Interviewer: Oily side chains favor burial, charged ones favor water, and this site on a DUF5071 domain-containing protein from Bacillales has both. How does a 94-residue minibinder accommodate them?

The target is: MLKKGWVYLEASVEQLLTLSEEEKRSNLPFVLEWLKVGEIERNEGLAELLLQYPAEITPFIFELLEGEAMDYDLKKWMMENVICKLPFFVKIALEEQLQRIAQLPTDEERKRKLHEVAQTVLDSFI

The starting binder is: MRRRERREKIREKLEIFAEEYEGMSDEEAIEKLKELAEISEKSDLYYELIFYLIMLAILAYRRNKELYDIVLEALRPLIEEAEKEEEEEEEEEE

In silico complex, binder last:
Amino acid sequence: MLKKGWVYLEASVEQLLTLSEEEKRSNLPFVLEWLKVGEIERNEGLAELLLQYPAEITPFIFELLEGEAMDYDLKKWMMENVICKLPFFVKIALEEQLQRIAQLPTDEERKRKLHEVAQTVLDSFI
Amino acid sequence: MRRRERREKIREKLEIFAEEYEGMSDEEAIEKLKELAEISEKSDLYYELIFYLIMLAILAYRRNKELYDIVLEALRPLIEEAEKEEEEEEEEEE
């Protein structure tokens, strides 16, 4: 059972992957919030979980790419591990935001090479 | 070829939907969804409906949990079907 709190975060990803579809969906909003605030480890298992719900995570990713969120490491992780593997229709919905990062990165995005990662994702649309 | 043309049509529809729904109420968005659903029943491809549902999910995400849940239940199988069609097209290309 997933709950807010420090005690279960690392075990949570492995337990999440074993839950029923209904349970995974009901916990997904909490997982995304934990990811946003840095309370869950960004690993291959988490990416696998997120990719099972491409439609459900699209609004979160849209906000992450569009916003001025200061967690540029999360943007990079998401582009490298999740966004690049999303279905075509979801990728197209995110294309304008990816193009902005690739072509018009902020100074912070450039320092972290987010423009290069975004371009790599855009190249996968071809 | 067909993929590039589809992508251009999809981008144009996405821009129109984004502009229309920025100021829309939840009730107006539901009525628009009903209109699009009727149109998609008469189309060989459901691409416009898929993108409308994606944009509606983005708008509903923080505004209306009930609408968001309804949209996601409709969207998931359409994405799965569309991915299947993309795989078939890739296999037919030489």

Designer: All the structures and binding effects here are computed rather than measured, so they may be mistaken. Each trial edits the best binder so far, called the reference. Edited residues are always the binder's, and the partners they touch are the target's.

Interviewer: Take tyrosine in place of Ile50 in helix 3 and arginine in place of Leu72 in helix 4. The start has no reliable docking position, so neither has known partners. Does this improve binding, or is it a liability?

Designer: It's a predicted liability. The variant doesn't dock convincingly either, so contacts can't explain why. The start remains the reference.

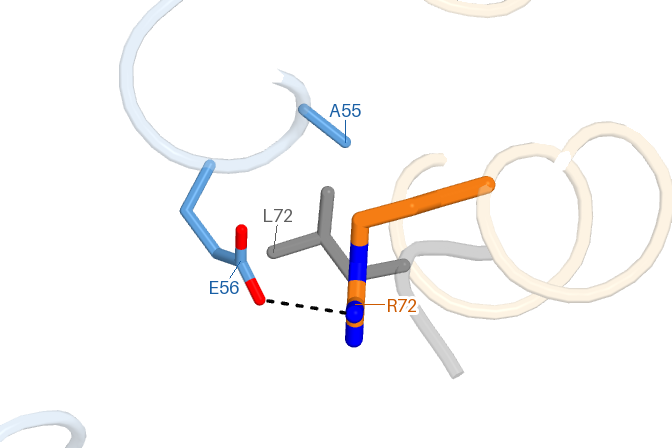
Arginine in place of Leu72 near target Ala55 and Glu56, with the old side chain gray, the new one orange and target residues blue. Dashes in these pictures mark polar contacts in a single prediction; the text follows the consensus of the predictions, so the two can differ.

Interviewer: Which way does affinity shift with phenylalanine in place of Leu14 in helix 1 and lysine in place of Arg62 in a loop?

Designer: Upward, by prediction, and this becomes the reference. A credible complex appears, with Phe14 against target Ile92 and Ala93. Lys62 forms salt bridges with Glu33 and Glu63, though it lies near the target's positive Lys36. The ring may bury more nonpolar surface while lysine suits the acidic pair, but neither edit can be credited alone.

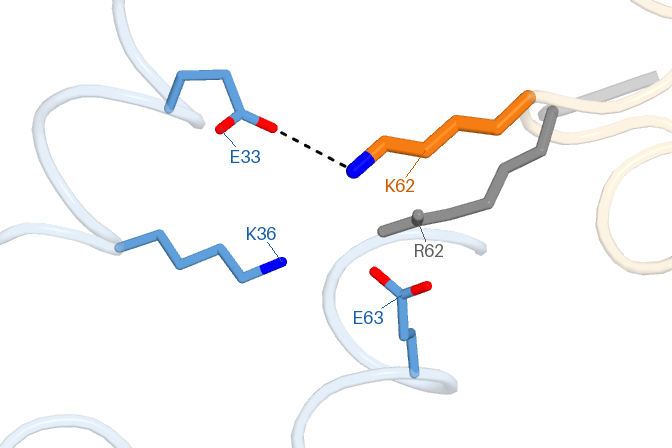
Lysine in place of Arg62, with target Glu33, Lys36 and Glu63.

Interviewer: Say we put aspartate in place of Ile10, which touches Phe88 and Phe89 from helix 1, and phenylalanine in place of the salt-bridging Lys62. Gain, loss, or no real change?

Designer: A large predicted loss, with no dependable pose. Burying a charge against aromatic rings is probably costly, and phenylalanine cannot form salt bridges.

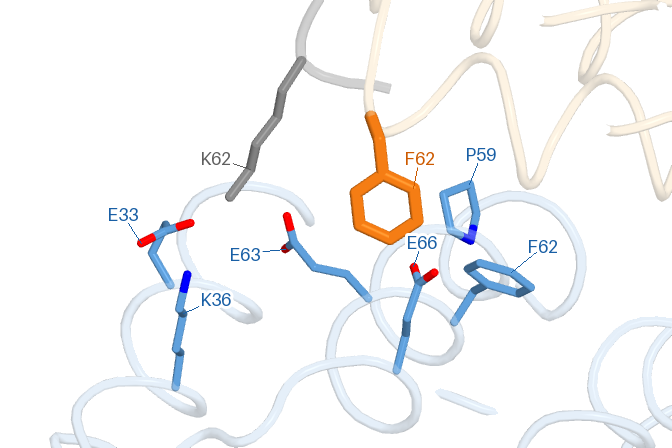
Phenylalanine in place of Lys62, overlaid on the reference pose near target Glu33, Lys36 and Glu63.

Interviewer: Consider tyrosine in place of Arg7, leucine in place of Ile10 and alanine in place of Arg76. In helix 1, Arg7 shares Phe88 with Ile10 and hydrogen-bonds to the Phe125 backbone. In helix 4, Arg76 pairs with Glu56 while resting against the like-charged Arg25. How does this variant rank?

Designer: Far below the reference in predicted binding, and its placement is uncertain. Losing both arginines' polar links may be responsible, as may leucine's different branching.

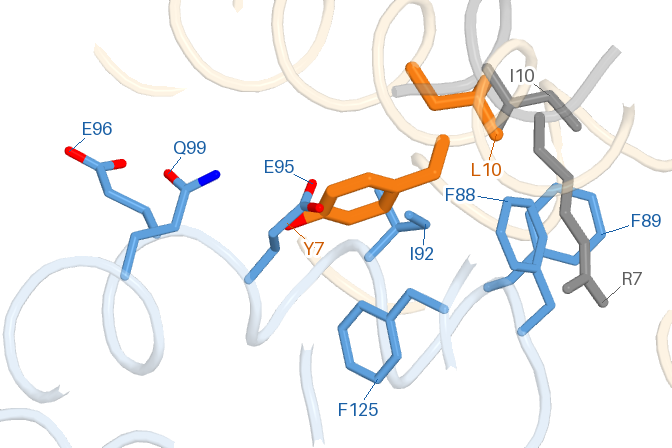
Tyrosine in place of Arg7 and leucine in place of Ile10, overlaid on the reference pose near target Phe88, Phe89 and Phe125.

Interviewer: Now glutamate in place of Arg11, asparagine in place of Arg76 and alanine in place of Glu83. Arg11, in helix 1, touches Ile92 and pairs with Glu95. In helix 4, Arg76 pairs with Glu56 and Glu83 meets Pro87. Improvement or liability?

Designer: A liability, as modelled, with no clear binding position. Both salt bridges lose their positive partner, and the new glutamate could repel target Glu95.

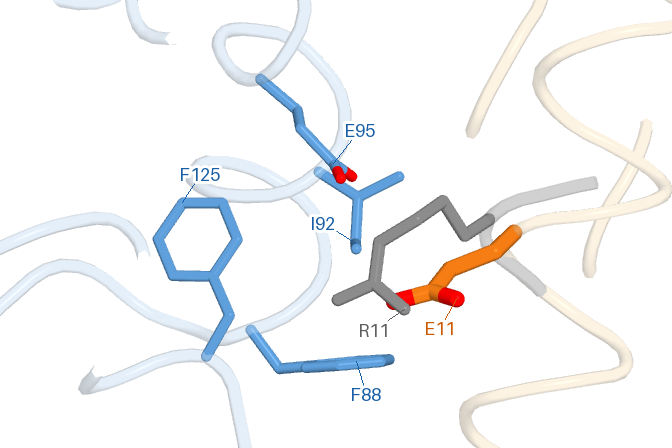
Glutamate in place of Arg11, with target Ile92 and Glu95.

Interviewer: Predict the direction for isoleucine in place of Ala57 in helix 3 and aspartate in place of Glu86 in helix 4. The old residues just graze Pro59 and Phe88, respectively.

Designer: Sharply downward in expected affinity, and the docking becomes unreliable. Such light contacts don't explain so large a drop. Isoleucine may crowd its surroundings, or aspartate may weaken the helix.

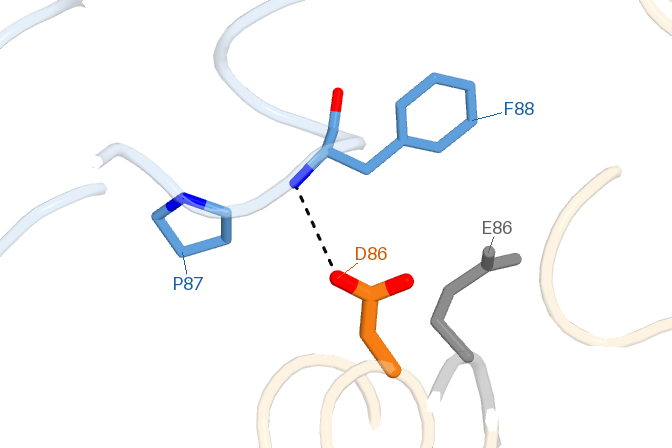
Aspartate in place of Glu86, with target Pro87 and Phe88.

Interviewer: Suppose we put tryptophan in place of Tyr61, a loop residue lying on Pro59 and Phe60, and alanine in place of Glu86, at the edge of Phe88. Gain or loss?

Designer: A computed loss. Trp61 keeps both partners and reaches Glu63, while Ala86 makes no lasting contact. The wider ring may fit less well, or position 86 may need more reach than alanine offers.

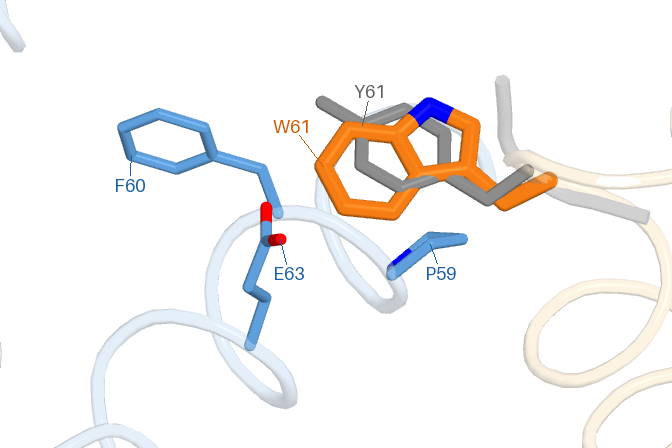
Tryptophan in place of Tyr61, with target Pro59, Phe60 and Glu63.

Interviewer: Where would you rank asparagine in place of Lys62, the partner of Glu33 and Glu63, together with isoleucine in place of Ala82, which meets Phe89 from helix 4?

Designer: Far below the reference, the predictions say, with no trustworthy complex. Asparagine is shorter and uncharged, and isoleucine may be too bulky beside target Phe89.

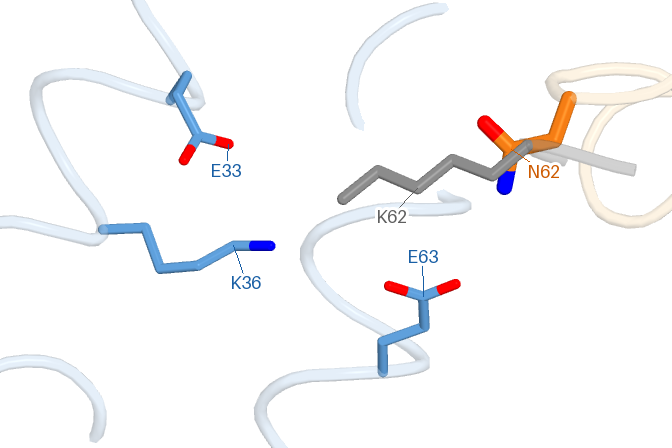
Asparagine in place of Lys62, with target Glu33, Lys36 and Glu63.

Interviewer: Helix 1 gets methionine in place of Ile10, isoleucine in place of Arg11 and leucine in place of Phe14. Between them, the old residues cover Phe88, Phe89, Ile92, Ala93 and Glu95. Does that help or hurt?

Designer: It's predicted to hurt badly, leaving the pose unresolved. Removing the salt bridge to Glu95 while reshaping two nonpolar contacts probably spoils this helix's fit. Position 14 reverts to its starting residue, but the accompanying edits obscure its share.

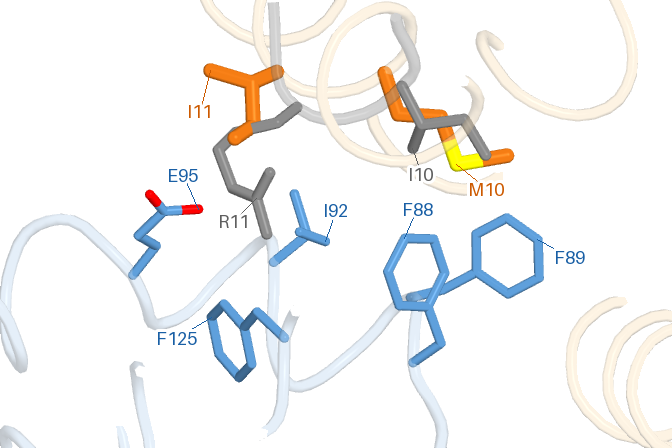
Isoleucine in place of Arg11 and methionine in place of Ile10, with target Phe88, Phe89, Ile92 and Glu95.

Interviewer: Which direction for valine in place of Arg7, lysine in place of Arg11 and tyrosine in place of Leu72? Arg7 meets Phe88 and Phe125, Arg11 meets Ile92 and Glu95, and Leu72 sits on Ala55 and Glu56.

Designer: Downward; predicted affinity falls steeply, and no convincing pose emerges. Lysine preserves the charge, which isn't enough in this combination. Valine's short reach or tyrosine's bulk could be the trouble.

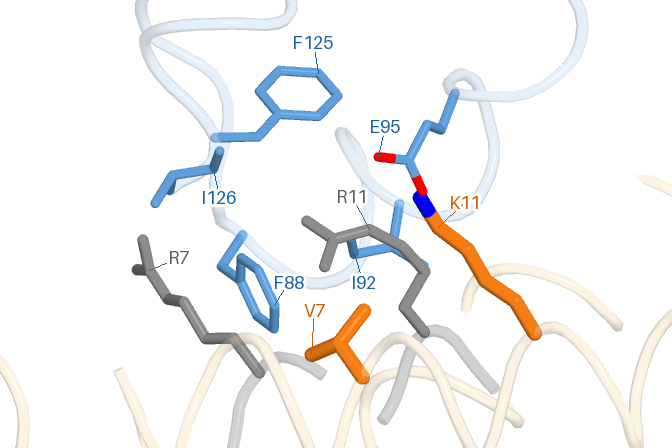
Lysine in place of Arg11 and valine in place of Arg7, overlaid on the reference pose near target Phe88, Ile92, Glu95 and Phe125.

Interviewer: Say we pair tyrosine in place of Arg7, beside Phe88 and Phe125, with arginine in place of Ile70, a helix 4 residue without a regular partner. Gain, loss, or neither?

Designer: A modelled loss. Tyr7 touches Phe88 and Ile92 and hydrogen-bonds to Glu95 instead of Phe125, while Arg70 finds no steady partner. Elsewhere in the binder, Ile54 gains Phe89, but Arg11 loses Ile92 and Ile58 loses Pro59. The ring may displace useful contacts, though Arg70 could also act through the fold.

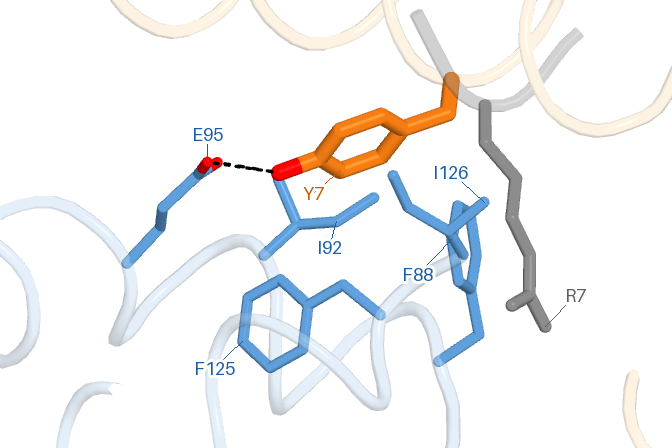
Tyrosine in place of Arg7, with target Phe88, Ile92, Glu95 and Phe125.

Interviewer: Rank valine in place of Arg11, tryptophan in place of Ile54 and lysine in place of Leu72. Arg11 contacts Ile92 and Glu95, Ile54 touches Ala93 from helix 3, and Leu72 covers Ala55 and Glu56.

Designer: Far below the reference in computed binding, without a settled pose. Valine gives up a salt bridge, tryptophan may not fit, and lysine brings charge to a partly nonpolar contact.

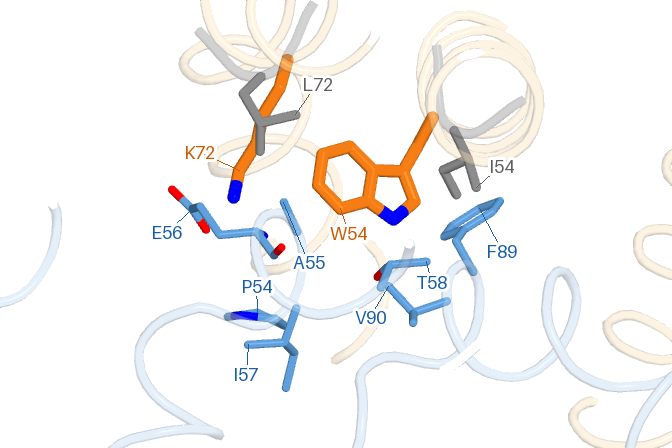
Tryptophan in place of Ile54 and lysine in place of Leu72, overlaid on the reference pose near target Ala55, Glu56, Phe89 and Val90.

Interviewer: Take glutamate in place of Tyr47, leucine in place of Ile79 and leucine in place of Glu86. Tyr47 meets Phe89 from helix 3. In helix 4, Ile79 touches Ala55 and Pro87, and Glu86 brushes Phe88. Improvement or liability?

Designer: A large predicted improvement, and all three edits carry forward. Glu47 still touches Phe89, Leu79 adds Pro54 and Val90 to its partners, and Leu86 rests against Phe88. Fuller nonpolar packing probably outweighs losing Arg7's hydrogen bond to Phe125 and Lys62's salt bridge to Glu63, though the edits' contributions can't be separated.

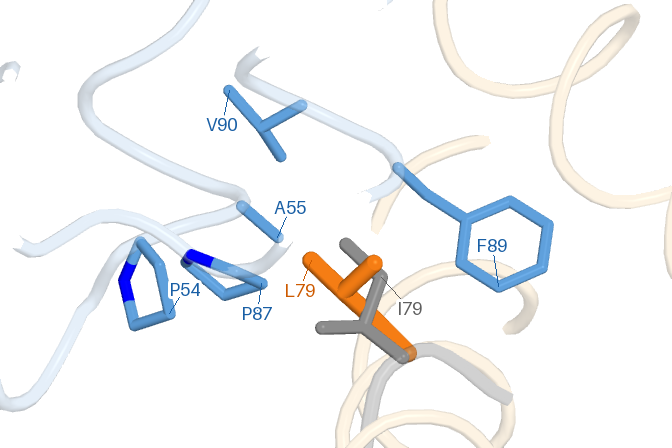
Leucine in place of Ile79, with target Pro54, Ala55, Pro87, Phe89 and Val90.

Interviewer: Predict the shift for glutamine in place of Glu47, methionine in place of Ile54 and histidine in place of Leu79. Glu47 touches Phe89, Ile54 now meets Phe89, Val90 and Ala93, and Leu79 has the partners you just described.

Designer: Strongly downward in predicted affinity, with the docking in doubt. Polar histidine may suit that nonpolar patch poorly, although either of the other edits could contribute.

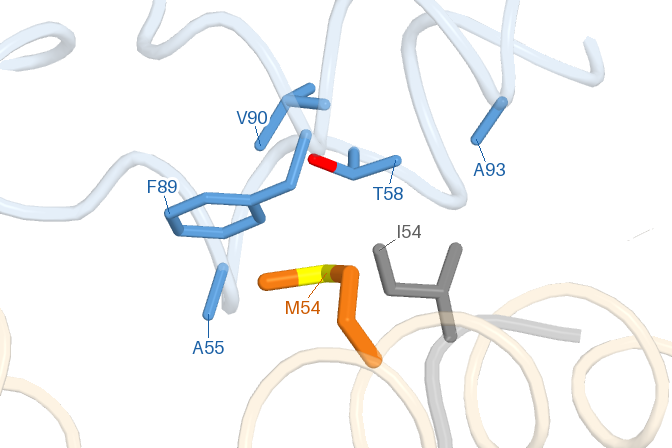
Methionine in place of Ile54, with target Phe89, Val90 and Ala93.

Interviewer: Suppose we put methionine in place of Lys62, still near the positive Lys36, and asparagine in place of Leu75, which covers Ala55 from helix 4. Gain or loss?

Designer: A large loss is expected, and the binder has no reliable placement. Any relief from repulsion may be outweighed by losing nonpolar cover on Ala55, or a positive charge near Glu63.

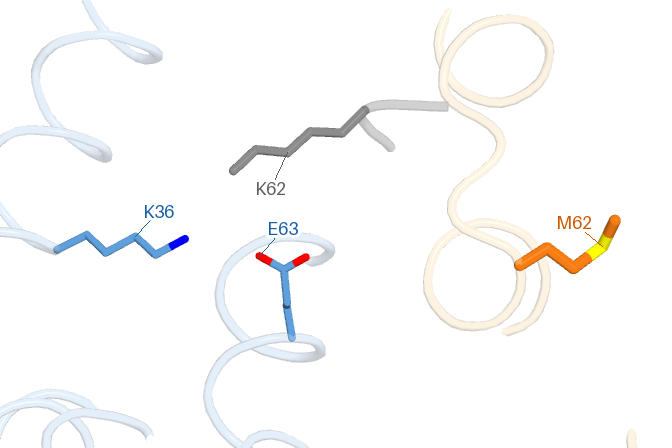
Methionine in place of Lys62, overlaid on the reference pose near target Lys36 and Glu63.

Interviewer: How does methionine in place of Phe51 rank? That helix 3 ring lies against Phe89 and Ile92.

Designer: Above the reference in predicted binding, so it takes over. Met51 keeps both partners and adds Ala93. In the binder, Arg7 gains contact with Ile92 and Phe125, and Ile10 with Ile92, while Phe14 loses Ile92 and Ile54 loses Ala93. This lone edit earns the credit, perhaps because a flexible side chain lets its neighbors settle around the target's helix.

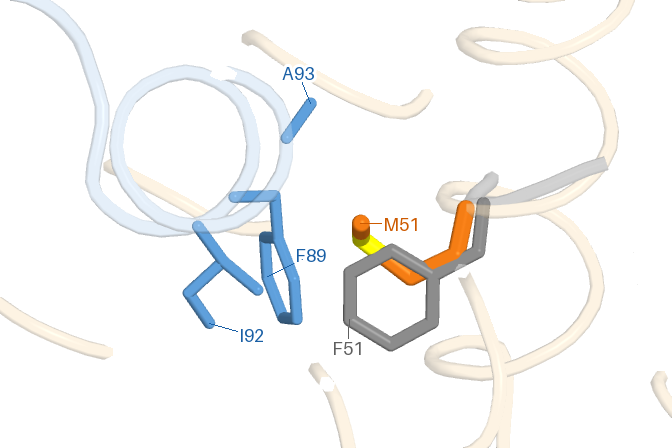
Methionine in place of Phe51, with target Phe89, Ile92 and Ala93.

Interviewer: Consider tryptophan in place of Arg7, aspartate in place of Lys42 and aspartate in place of Glu73. Arg7 touches Phe88, Ile92 and Phe125, while the others, in helices 2 and 4, have no consistent partners. Improvement or liability?

Designer: A predicted liability. Trp7 keeps those contacts, adds Lys91 and hydrogen-bonds to Glu95, but binder Tyr68 loses its hydrogen bond to the target's Glu56 backbone. Neither aspartate engages the target steadily, and both may weaken their helices, so tryptophan isn't necessarily the cause.

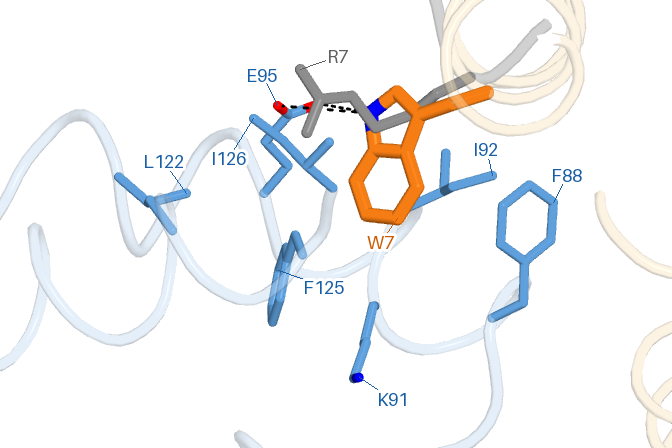
Tryptophan in place of Arg7, with target Phe88, Lys91, Ile92, Glu95 and Phe125.

Interviewer: Which design comes out best overall?

Designer: The one carrying Phe14, Glu47, Met51, Lys62, Leu79 and Leu86. It is predicted to bind far better than the start, with a confidently modelled interface.

Its sequence is: MRRRERREKIREKFEIFAEEYEGMSDEEAIEKLKELAEISEKSDLYEELIMYLIMLAILAYKRNKELYDIVLEALRPLLEEAEKELEEEEEEEE

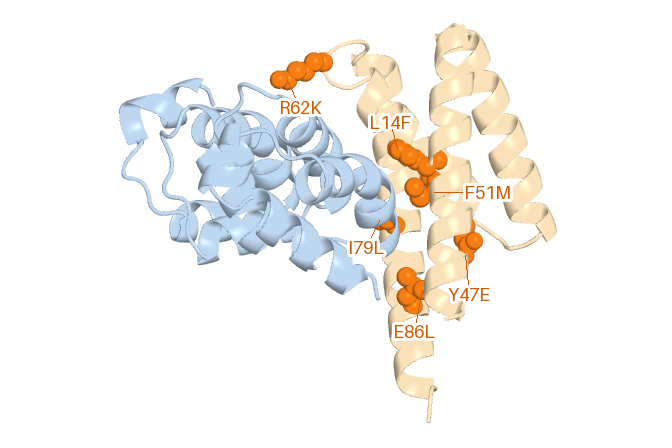
The final complex, with the target pale blue, the binder pale orange and side chains that differ from the start as orange spheres.

Interviewer: So what does this target want from a binder?

Designer: The predictions favor well-fitted nonpolar cover on target Phe88, Phe89, Val90, Ile92 and Ala93, supplied by binder Ile10, Phe14, Ile54 and Leu86, a flexible Met51 and a small Ala82. Binder leucines 72, 75 and 79 extend that cover over target Ala55, and binder Tyr61 lays its ring on Pro59 and Phe60.

Around these, they favor positive side chains facing the target's glutamates: Arg11 with Glu95, Arg76 with Glu56, and Lys62 with Glu63, a bridge present again in the final model.

They disfavor combinations that remove those charges, put polar residues at binder positions 10, 75 or 79, add bulk at 54, 57 or 82, or replace Arg7, even with a ring that touches more of the target. Those cautions come from grouped edits, so each is tentative for any single position.